A serine at the very tip of the chain marks one edge of this site on 5-hydroxyisourate hydrolase from Thermothelomyces. The rest is a surface of strands and loops, faced by two helices of a 63-residue minibinder.

Target: MTGPAEAKDRITCHVLDTTLGRPARNVRVKLELISTEVAPTTPPPHRVFESQTDDDGRVRAWLPYSSATSSGEVPVCTLEDVLGGIRGPSRWTLRFDSAAYFGGTDKTFYPEVDVTFTVREGERYHVPLLLAPYGYSTYRGS

Starting binder: QYQDDDAEITTPRIRAVMRLVYYLIDNDEDEEDAIRAIRAIAKQNGFDDDFFEIFLELLRRRR

Predicted complex (target, then binder):
């Protein structure tokens, strides 16, 4: 199965603004590899990925998060490449920049929402975030 | 009770929930995910379980 039917990565998320009843557009999101249960033979070339939600409030694909020190030598590395190099369970965190979405750290109790979960080999994960200034819910979606 | 006699406040809260219901229908969202989203927005807007069931029925009828 090599062709992407929907061009989606194995980890996706969906942000809904539950105060307005709308998808939350332009939410910046980072996805970070926290740890692996089995030590990798070769360190993953990227541990942080970035994206932002589209007009439907969704992140379907990720780009490696580059630093200035690695910009000229960064290998082409997708989330799938990193996941393919991990054996056994790994721990990942999604970091949602809710303060920017709401217009300031004084506009929400949650300036950042971090969701940590376990990723197992061969599985896909969808993480909805139901977001309001003073409350949120998340769960493993479909 | 909704903020009894607070029609303008109730209207914006009802509008937010209905907007989400129609969005979920229009996007053919998975039913379990849609139920959780409707429950969250209903709770955040102060609707009780009776109103949650009404919103859920609307989701299930509009396909």
């Amino acid at each position: 199965m090599t062709g992407p039917a929907e061009a989606k990565d194995r980890i996706t998320c969906h942000v809904l603004d539950t105060t307005l009843g709308r998808p939350a557009r332009n939410v910046r999101v980072k996805l970070e590899l926290i740890s692996t249960e089995v030590a990798p033979t070769t360190p993953p070339p990227h541990r942080v990925f970035e994206s932002q939600t589209d007009d439907d409030g969704r992140v379907r694909a990720w780009l490696p998060y580059s630093s200035a020190t690695s910009s000229g030598e960064v290998p082409v590395c997708t989330l799938e490449d990193v996941l393919g190099g991990i054996r056994g369970p790994s721990r990942w965190t999604l970091r949602f920049d809710s303060a920017a979405y709401f217009g300031g750290t004084d506009k929400t109790f949650y300036p950042e929402v971090d969701v940590t979960f376990t990723v197992r080999e061969g599985e896909r994960y969808h993480v909805p975030l139901l977001l309001a200034p003073y409350g949120y819910s998340t769960y493993r979606g479909s | 009770q909704y903020q009894d006699d607070d029609a303008e406040i109730t209207t914006p809260r009802i509008r937010a929930v209905m907007r989400l219901v129609y969005y979920l229908i229009d996007n053919d969202e998975d039913e379990e995910d849609a139920i959780r989203a409707i429950r969250a927005i209903a709770k955040q807007n102060g609707f009780d379980d009776d109103f949650f069931e009404i919103f859920l029925e609307l989701l299930r009828r509009r396909r």

All structures and binding effects here are computed, not measured, and may be mistaken. Each round makes substitutions in the incumbent, the best binder so far.

## Round 1

Does Pro12Lys + Glu29Asp strengthen binding, given that Pro12 in helix 1 has no steady target contact and loop residue Glu29 forms a salt bridge with target Arg58?

Yes, predicted binding strengthens, and both substitutions are kept. Neither new residue touches the target steadily, but the pose shifts: binder Asp28 takes over the salt bridge, binder Leu20 gains target Thr18 and Arg22, and binder Tyr23 leaves target His14. The repositioning may explain the gain, though neither substitution can be credited alone.

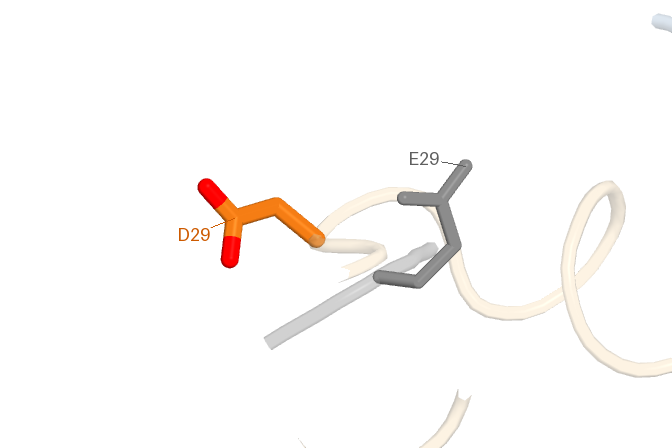
Glu29Asp, with the old side chain gray and the new one orange; target residues, blue in other close-ups, are too distant to appear. In every panel, a dashed line is a polar contact in that particular model; the description keeps to bonds found in a majority of the models.

## Round 2

Ala16 in helix 1 grazes the target stretch from Thr18 to Gly21, and loop residue Asp30 grazes target Ser142. Does Ala16Ile + Asp30Pro make the association less stable?

Yes, the modelled association is far less stable, and the incumbent stays. No reliable pose emerges, so crowding by the branched isoleucine is only a guess.

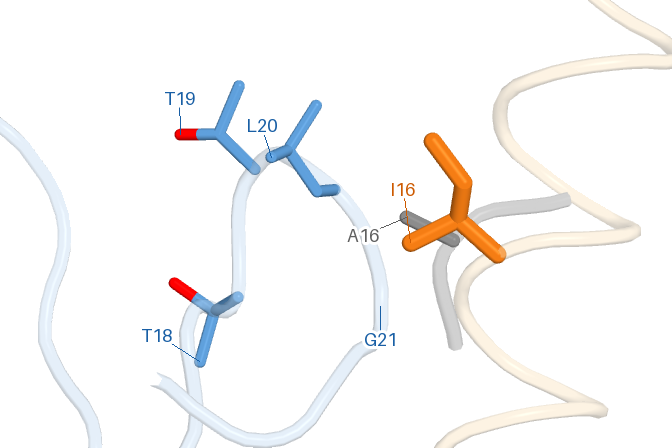
Ala16Ile beside target Thr18, Thr19, Leu20 and Gly21.

## Round 3

What would you expect from Ala16Ile + Arg36Asn? Ala16 skims the same stretch, while Arg36 in helix 2 hydrogen-bonds to the backbone of target Arg140 and rests against target Ser142.

Expect much weaker binding, most likely. The pair is dropped, with no dependable structure to inspect. Suspicion falls on Ile16, shared with the previous round, but the shorter Asn36 could also forfeit a hydrogen bond.

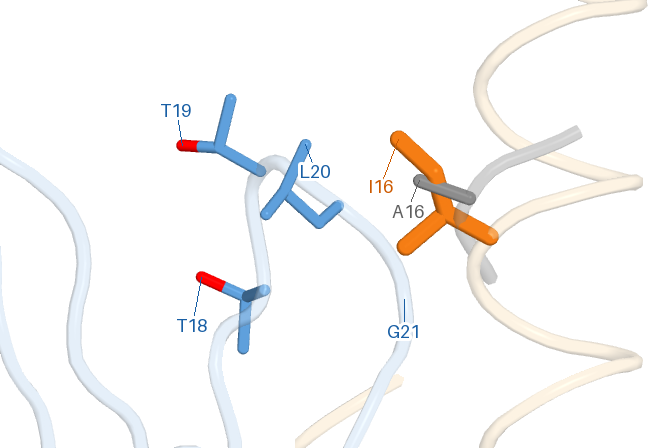
Ala16Ile with the target stretch from Thr18 to Gly21.

## Round 4

Tyr23 in helix 1 touches target Pro23 and hydrogen-bonds to target Asp56. Gln44 in helix 2 touches target Leu130 and hydrogen-bonds to target Thr18 and Ser137. Should you expect Tyr23Phe + Gln44Met to leave binding intact, or change it?

Expect a change for the better, and both carry forward. Phe23 lies against target His14, Leu16, Pro23 and Asp56, and Met44 against target Thr18, Leu130 and Tyr136. Binder Asp28 and Asp33 lose salt bridges to target Arg58, while the Asp33 side chain gains hydrogen bonds to target Ser142. Nonpolar packing plausibly suits these strands better than polar groups that must shed water to bind.

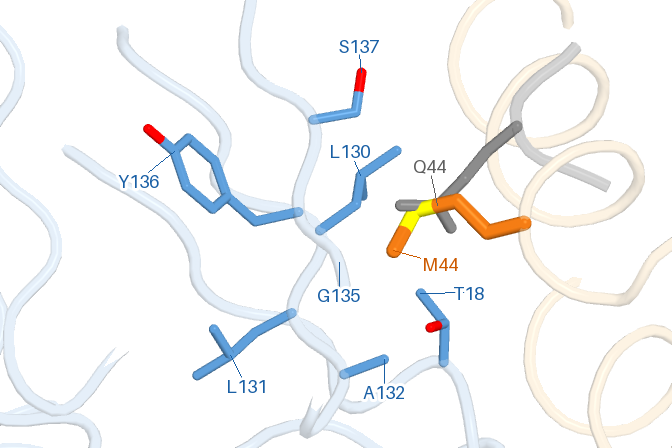
Gln44Met among target Thr18, Leu130, Tyr136 and Ser137.

## Round 5

Binder Leu20 sits against target Leu16, Thr18, Gly21 and Arg22, beside the patch that binder Phe23 covers. Binder Leu24 brushes target Leu16, and binder Ala40 brushes target Leu130 and Ser137. Does Leu20Phe + Phe23Tyr + Leu24Asn + Ala40Asp disrupt the association?

Yes, severe disruption is predicted, and the set is discarded. The variant cannot be placed with confidence. Extra bulk at position 20 or polar groups facing the target's leucines could be responsible.

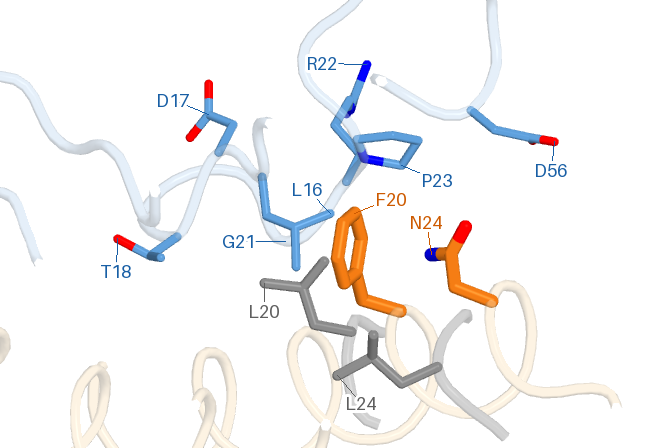
Leu20Phe + Leu24Asn near target Leu16, Thr18, Gly21, Arg22 and Pro23.

## Round 6

In helix 2, Ala37 lightly touches target Leu130 and Tyr139, and Ile41 leans on target Thr18 and Leu130. Does Ala37Leu + Ile41Thr retain, exceed or fall short of the incumbent's binding?

It falls far short in the prediction and is set aside. Leu37 reaches target Leu16, Pro128 and Tyr139, but Thr41 loses target Leu130 and binder Leu20 loses target Thr18. A larger residue at 37 may prop the surfaces apart despite making contacts of its own.

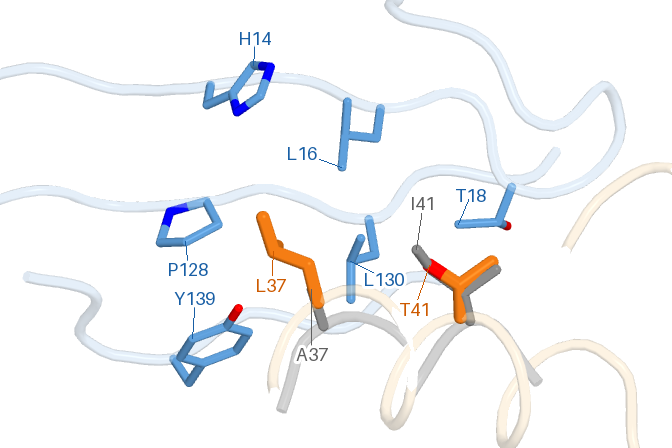
Ala37Leu + Ile41Thr facing target Leu16, Thr18, Pro128, Leu130 and Tyr139.

## Round 7

Asp33 in helix 2 nestles against target Gly141 and Ser142, hydrogen-bonding to the serine's backbone and side chain. Does Asp33Asn strengthen binding?

No, computed binding gets much weaker, so aspartate stays. Asn33 keeps only the bond to the serine's side chain. The amide replaces an accepting oxygen with a donor, which probably spoils the fit to the target's tail.

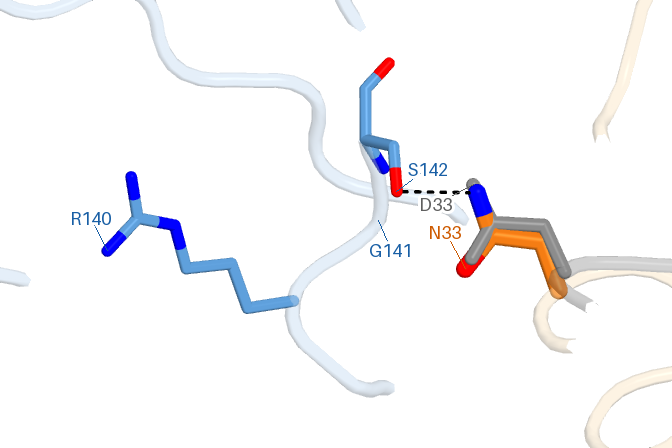
Asp33Asn next to target Arg140, Gly141 and Ser142.

## Round 8

Binder Leu20 and Met44 both bear on target Thr18, while binder Ala16 skims that region and binder Ala37 skims target Leu130 and Tyr139. Does Ala16Tyr + Leu20Thr + Ala37Leu + Met44Thr make the association less stable?

Yes, predicted stability drops sharply, and nothing is kept. Without a trustworthy pose the cause is uncertain, but enlarging two small residues while shortening two packing residues could ruin the match in shape.

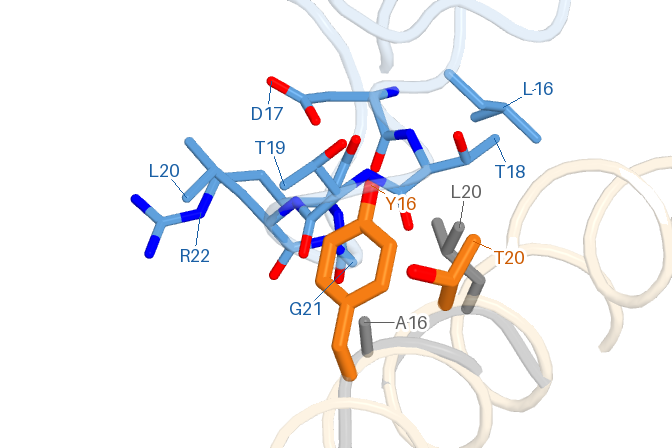
Ala16Tyr + Leu20Thr along the target stretch from Leu16 to Arg22.

## Round 9

What would you expect from Leu24Phe, at a helix 1 position that only just reaches target Leu16?

Expect weaker binding, probably, so leucine remains. Phe24 settles against target Leu16, but binder Leu20 and Phe23 both lose that residue, and binder Leu20 also loses target Thr18. The ring seems to displace better-placed neighbours.

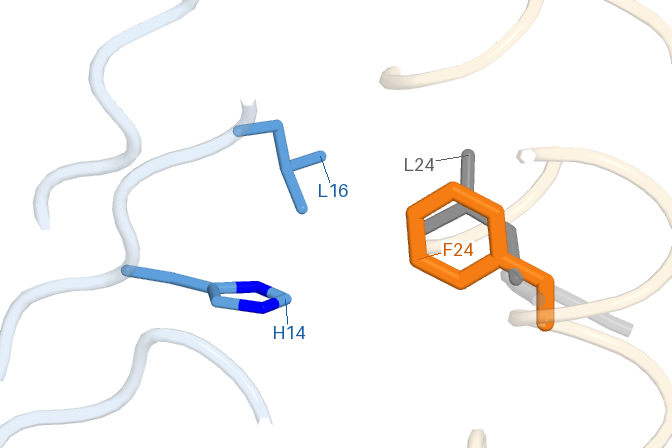
Leu24Phe beside target His14 and Leu16.

## Round 10

Binder Leu20 covers target Leu16, Thr18, Gly21 and Arg22, and binder Ala37 grazes target Leu130 and Tyr139. Should Leu20Trp + Ala37Phe leave binding intact, or change it?

The predicted change is much for the worse, and the incumbent holds. No convincing complex is found, perhaps because two large aromatics cannot fit where leucine and alanine sit.

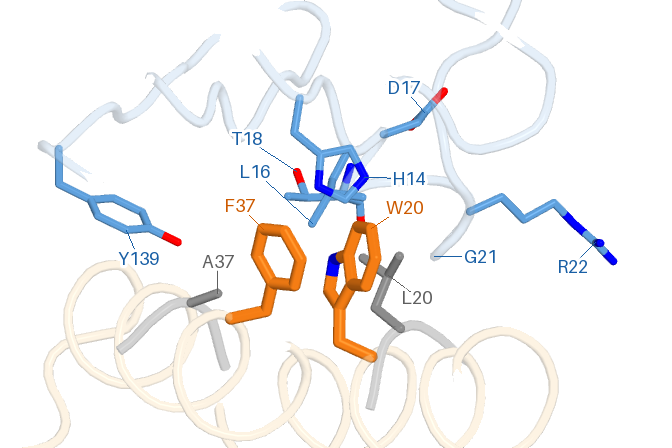
Leu20Trp + Ala37Phe with target His14, Leu16, Thr18, Arg22 and Tyr139.

## Round 11

Binder Arg19 hydrogen-bonds to the backbone of target Leu20 and, like the binder's own Leu20, touches target Gly21. Binder Asp33 and Arg36 hold the target's tail from Tyr139 to Ser142. Does Arg19Tyr + Leu20Gln + Asp33Leu + Arg36Phe disrupt the association?

Yes, the modelled association is badly disrupted, and the set is rejected. There is no reliable pose, though round 7 suggests that losing Asp33 could be enough.

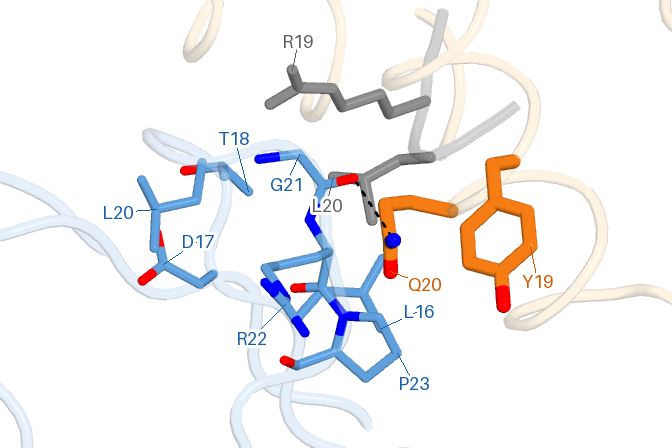
Arg19Tyr + Leu20Gln near target Leu16, Thr18, Leu20, Gly21 and Arg22.

## Round 12

Loop residue Asn27 hydrogen-bonds through its backbone to target Arg58. Does Asn27Gln retain, exceed or fall short of the incumbent's binding?

It exceeds it in the prediction and becomes the incumbent. Gln27 bonds to target Arg58 through its side chain, while binder Ile41 slips off target Thr18. The extra methylene presumably brings the amide within reach of the arginine.

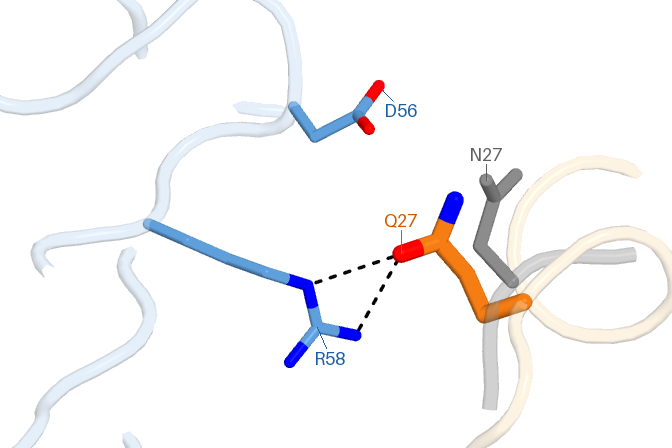
Asn27Gln beside target Asp56 and Arg58.

## Round 13

Ala16 still skims target Thr18 to Gly21, and Ala37 target Leu130 and Tyr139. Does Ala16Ile + Ala37Val strengthen binding?

No, predicted binding is far weaker, and both alanines stay. Ile16 meets target Thr19, Val37 makes only glancing contacts, and binder Leu20 loses target Thr18. These beta-branched residues suit helices less well than alanine and may also lift the binder's leucine out of place.

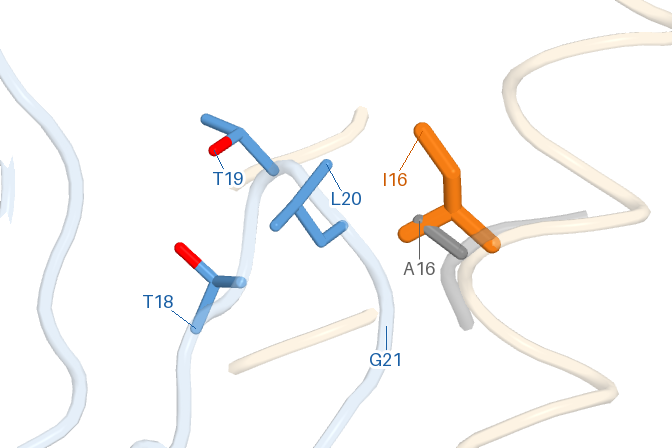
Ala16Ile facing target Thr18, Thr19, Leu20 and Gly21.

## Round 14

Arg36 touches target Tyr139 and bonds to the backbone of target Arg140, Ile41 rests on target Leu130, and binder Asp30 and Lys43 have no steady target partner. Does Asp30Pro + Arg36Thr + Ile41Ala + Lys43Ala make the association less stable?

No, it is computed to be more stable, and all four carry forward. Thr36 keeps target Tyr139 without the hydrogen bond, Pro30 grazes target Ser142, and Ala41 grazes target Thr18 and Leu130. Binder Ala40 now presses on target Leu130. Smaller side chains may let helix 2 settle closer, and proline may stiffen the loop, but their contributions cannot be separated.

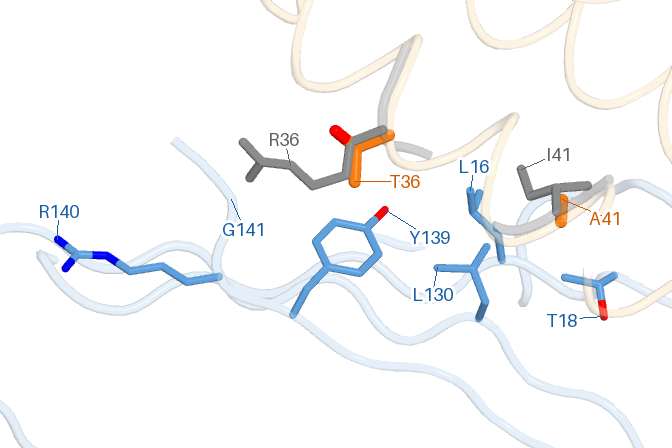
Arg36Thr + Ile41Ala with target Thr18, Leu130, Tyr139 and Arg140.

## Round 15

Binder Leu20 covers the patch around target Leu16, Gln27 bonds to target Arg58, the Ala37 backbone bonds to target Tyr139, and Ala41 brushes target Thr18 and Leu130. What would you expect from Leu20His + Gln27Asp + Ala37Gln + Ala41Gly?

Expect far weaker binding, and the incumbent is unchanged. No clear pose is available to explain it. Polar residues at 20 and 37 may suit the leucine surface poorly, and glycine may loosen helix 2.

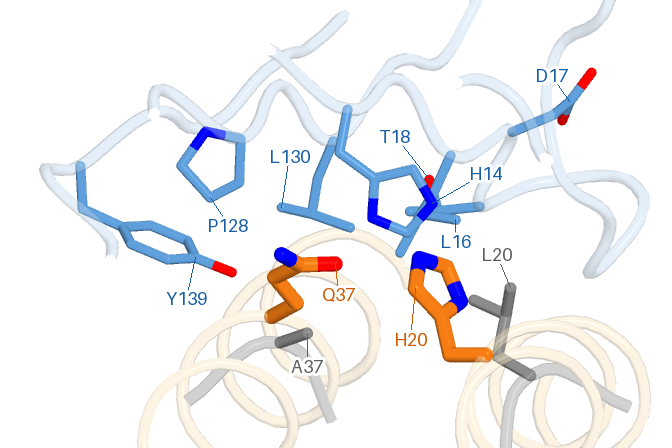
Leu20His + Ala37Gln among target His14, Leu16, Thr18, Leu130 and Tyr139.

## Round 16

With helix 2 now trimmed, Ala16 still skims target Thr18 to Gly21, and the Ala37 backbone bonds to target Tyr139. Should Ala16Ile + Ala37Val leave binding intact in this setting, or change it?

It changes predicted binding for the worse and is not adopted. Ile16 contacts target Thr19 and Leu20, and Val37 contacts target Leu16 and Tyr139. However, the backbone bond disappears, binder Leu20 loses target Thr18, and binder Ala40 loses target Leu130. Added bulk again appears to cost neighbouring contacts.

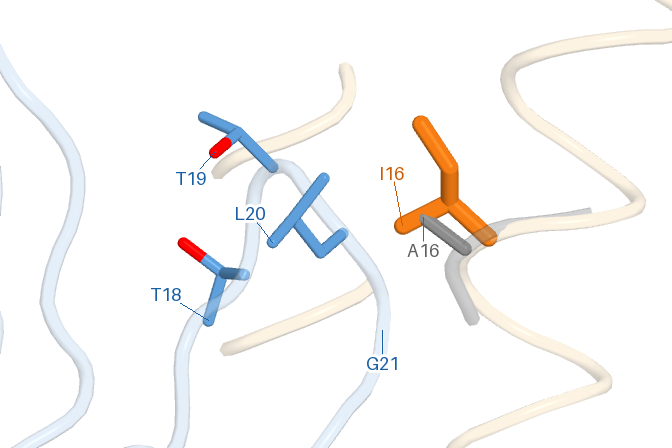
Ala16Ile alongside target Thr18 through Gly21.

## What does this target want?

The best design comes from round 14 and is predicted to bind far better than the start, with a confidently modelled interface. It carries Pro12Lys + Tyr23Phe + Asn27Gln + Glu29Asp + Asp30Pro + Arg36Thr + Ile41Ala + Lys43Ala + Gln44Met.

Final binder: QYQDDDAEITTKRIRAVMRLVYFLIDQDDPEEDAITAIRAAAAMNGFDDDFFEIFLELLRRRR

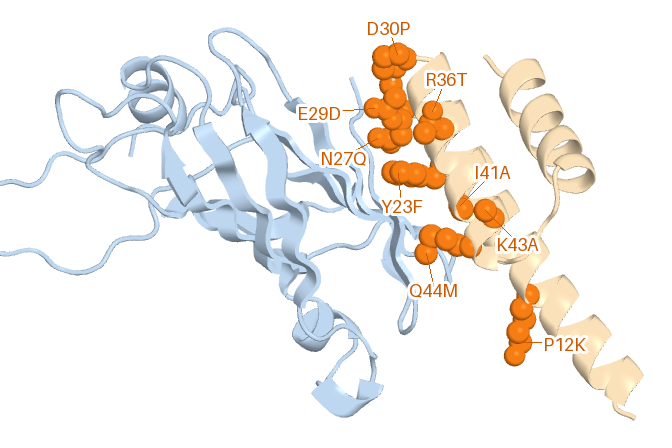
The final complex, with the target pale blue, the binder pale orange and side chains that differ from the start as orange spheres.

The predictions favor a nonpolar centre, with binder Leu20, Phe23 and Met44 covering the surface around target Leu16, Thr18, Pro23 and Leu130. Around it they favor polar groups of suitable reach: binder Asp33 at target Ser142, binder Gln27 and Asp29 at target Arg58, and binder Asn45 at the backbone of target Thr18. Small residues complete the fit, with alanine at binder positions 16, 37, 40 and 41 and Thr36 against target Tyr139.

They disfavor replacing binder Asp33, even with asparagine, and putting phenylalanine at 24. Enlarging binder Ala16 or Ala37 and replacing binder Leu20 also fare poorly, although these are tried only in combinations. Above all, the predictions argue against bulk that gains a contact for one residue at the expense of its neighbours' packing.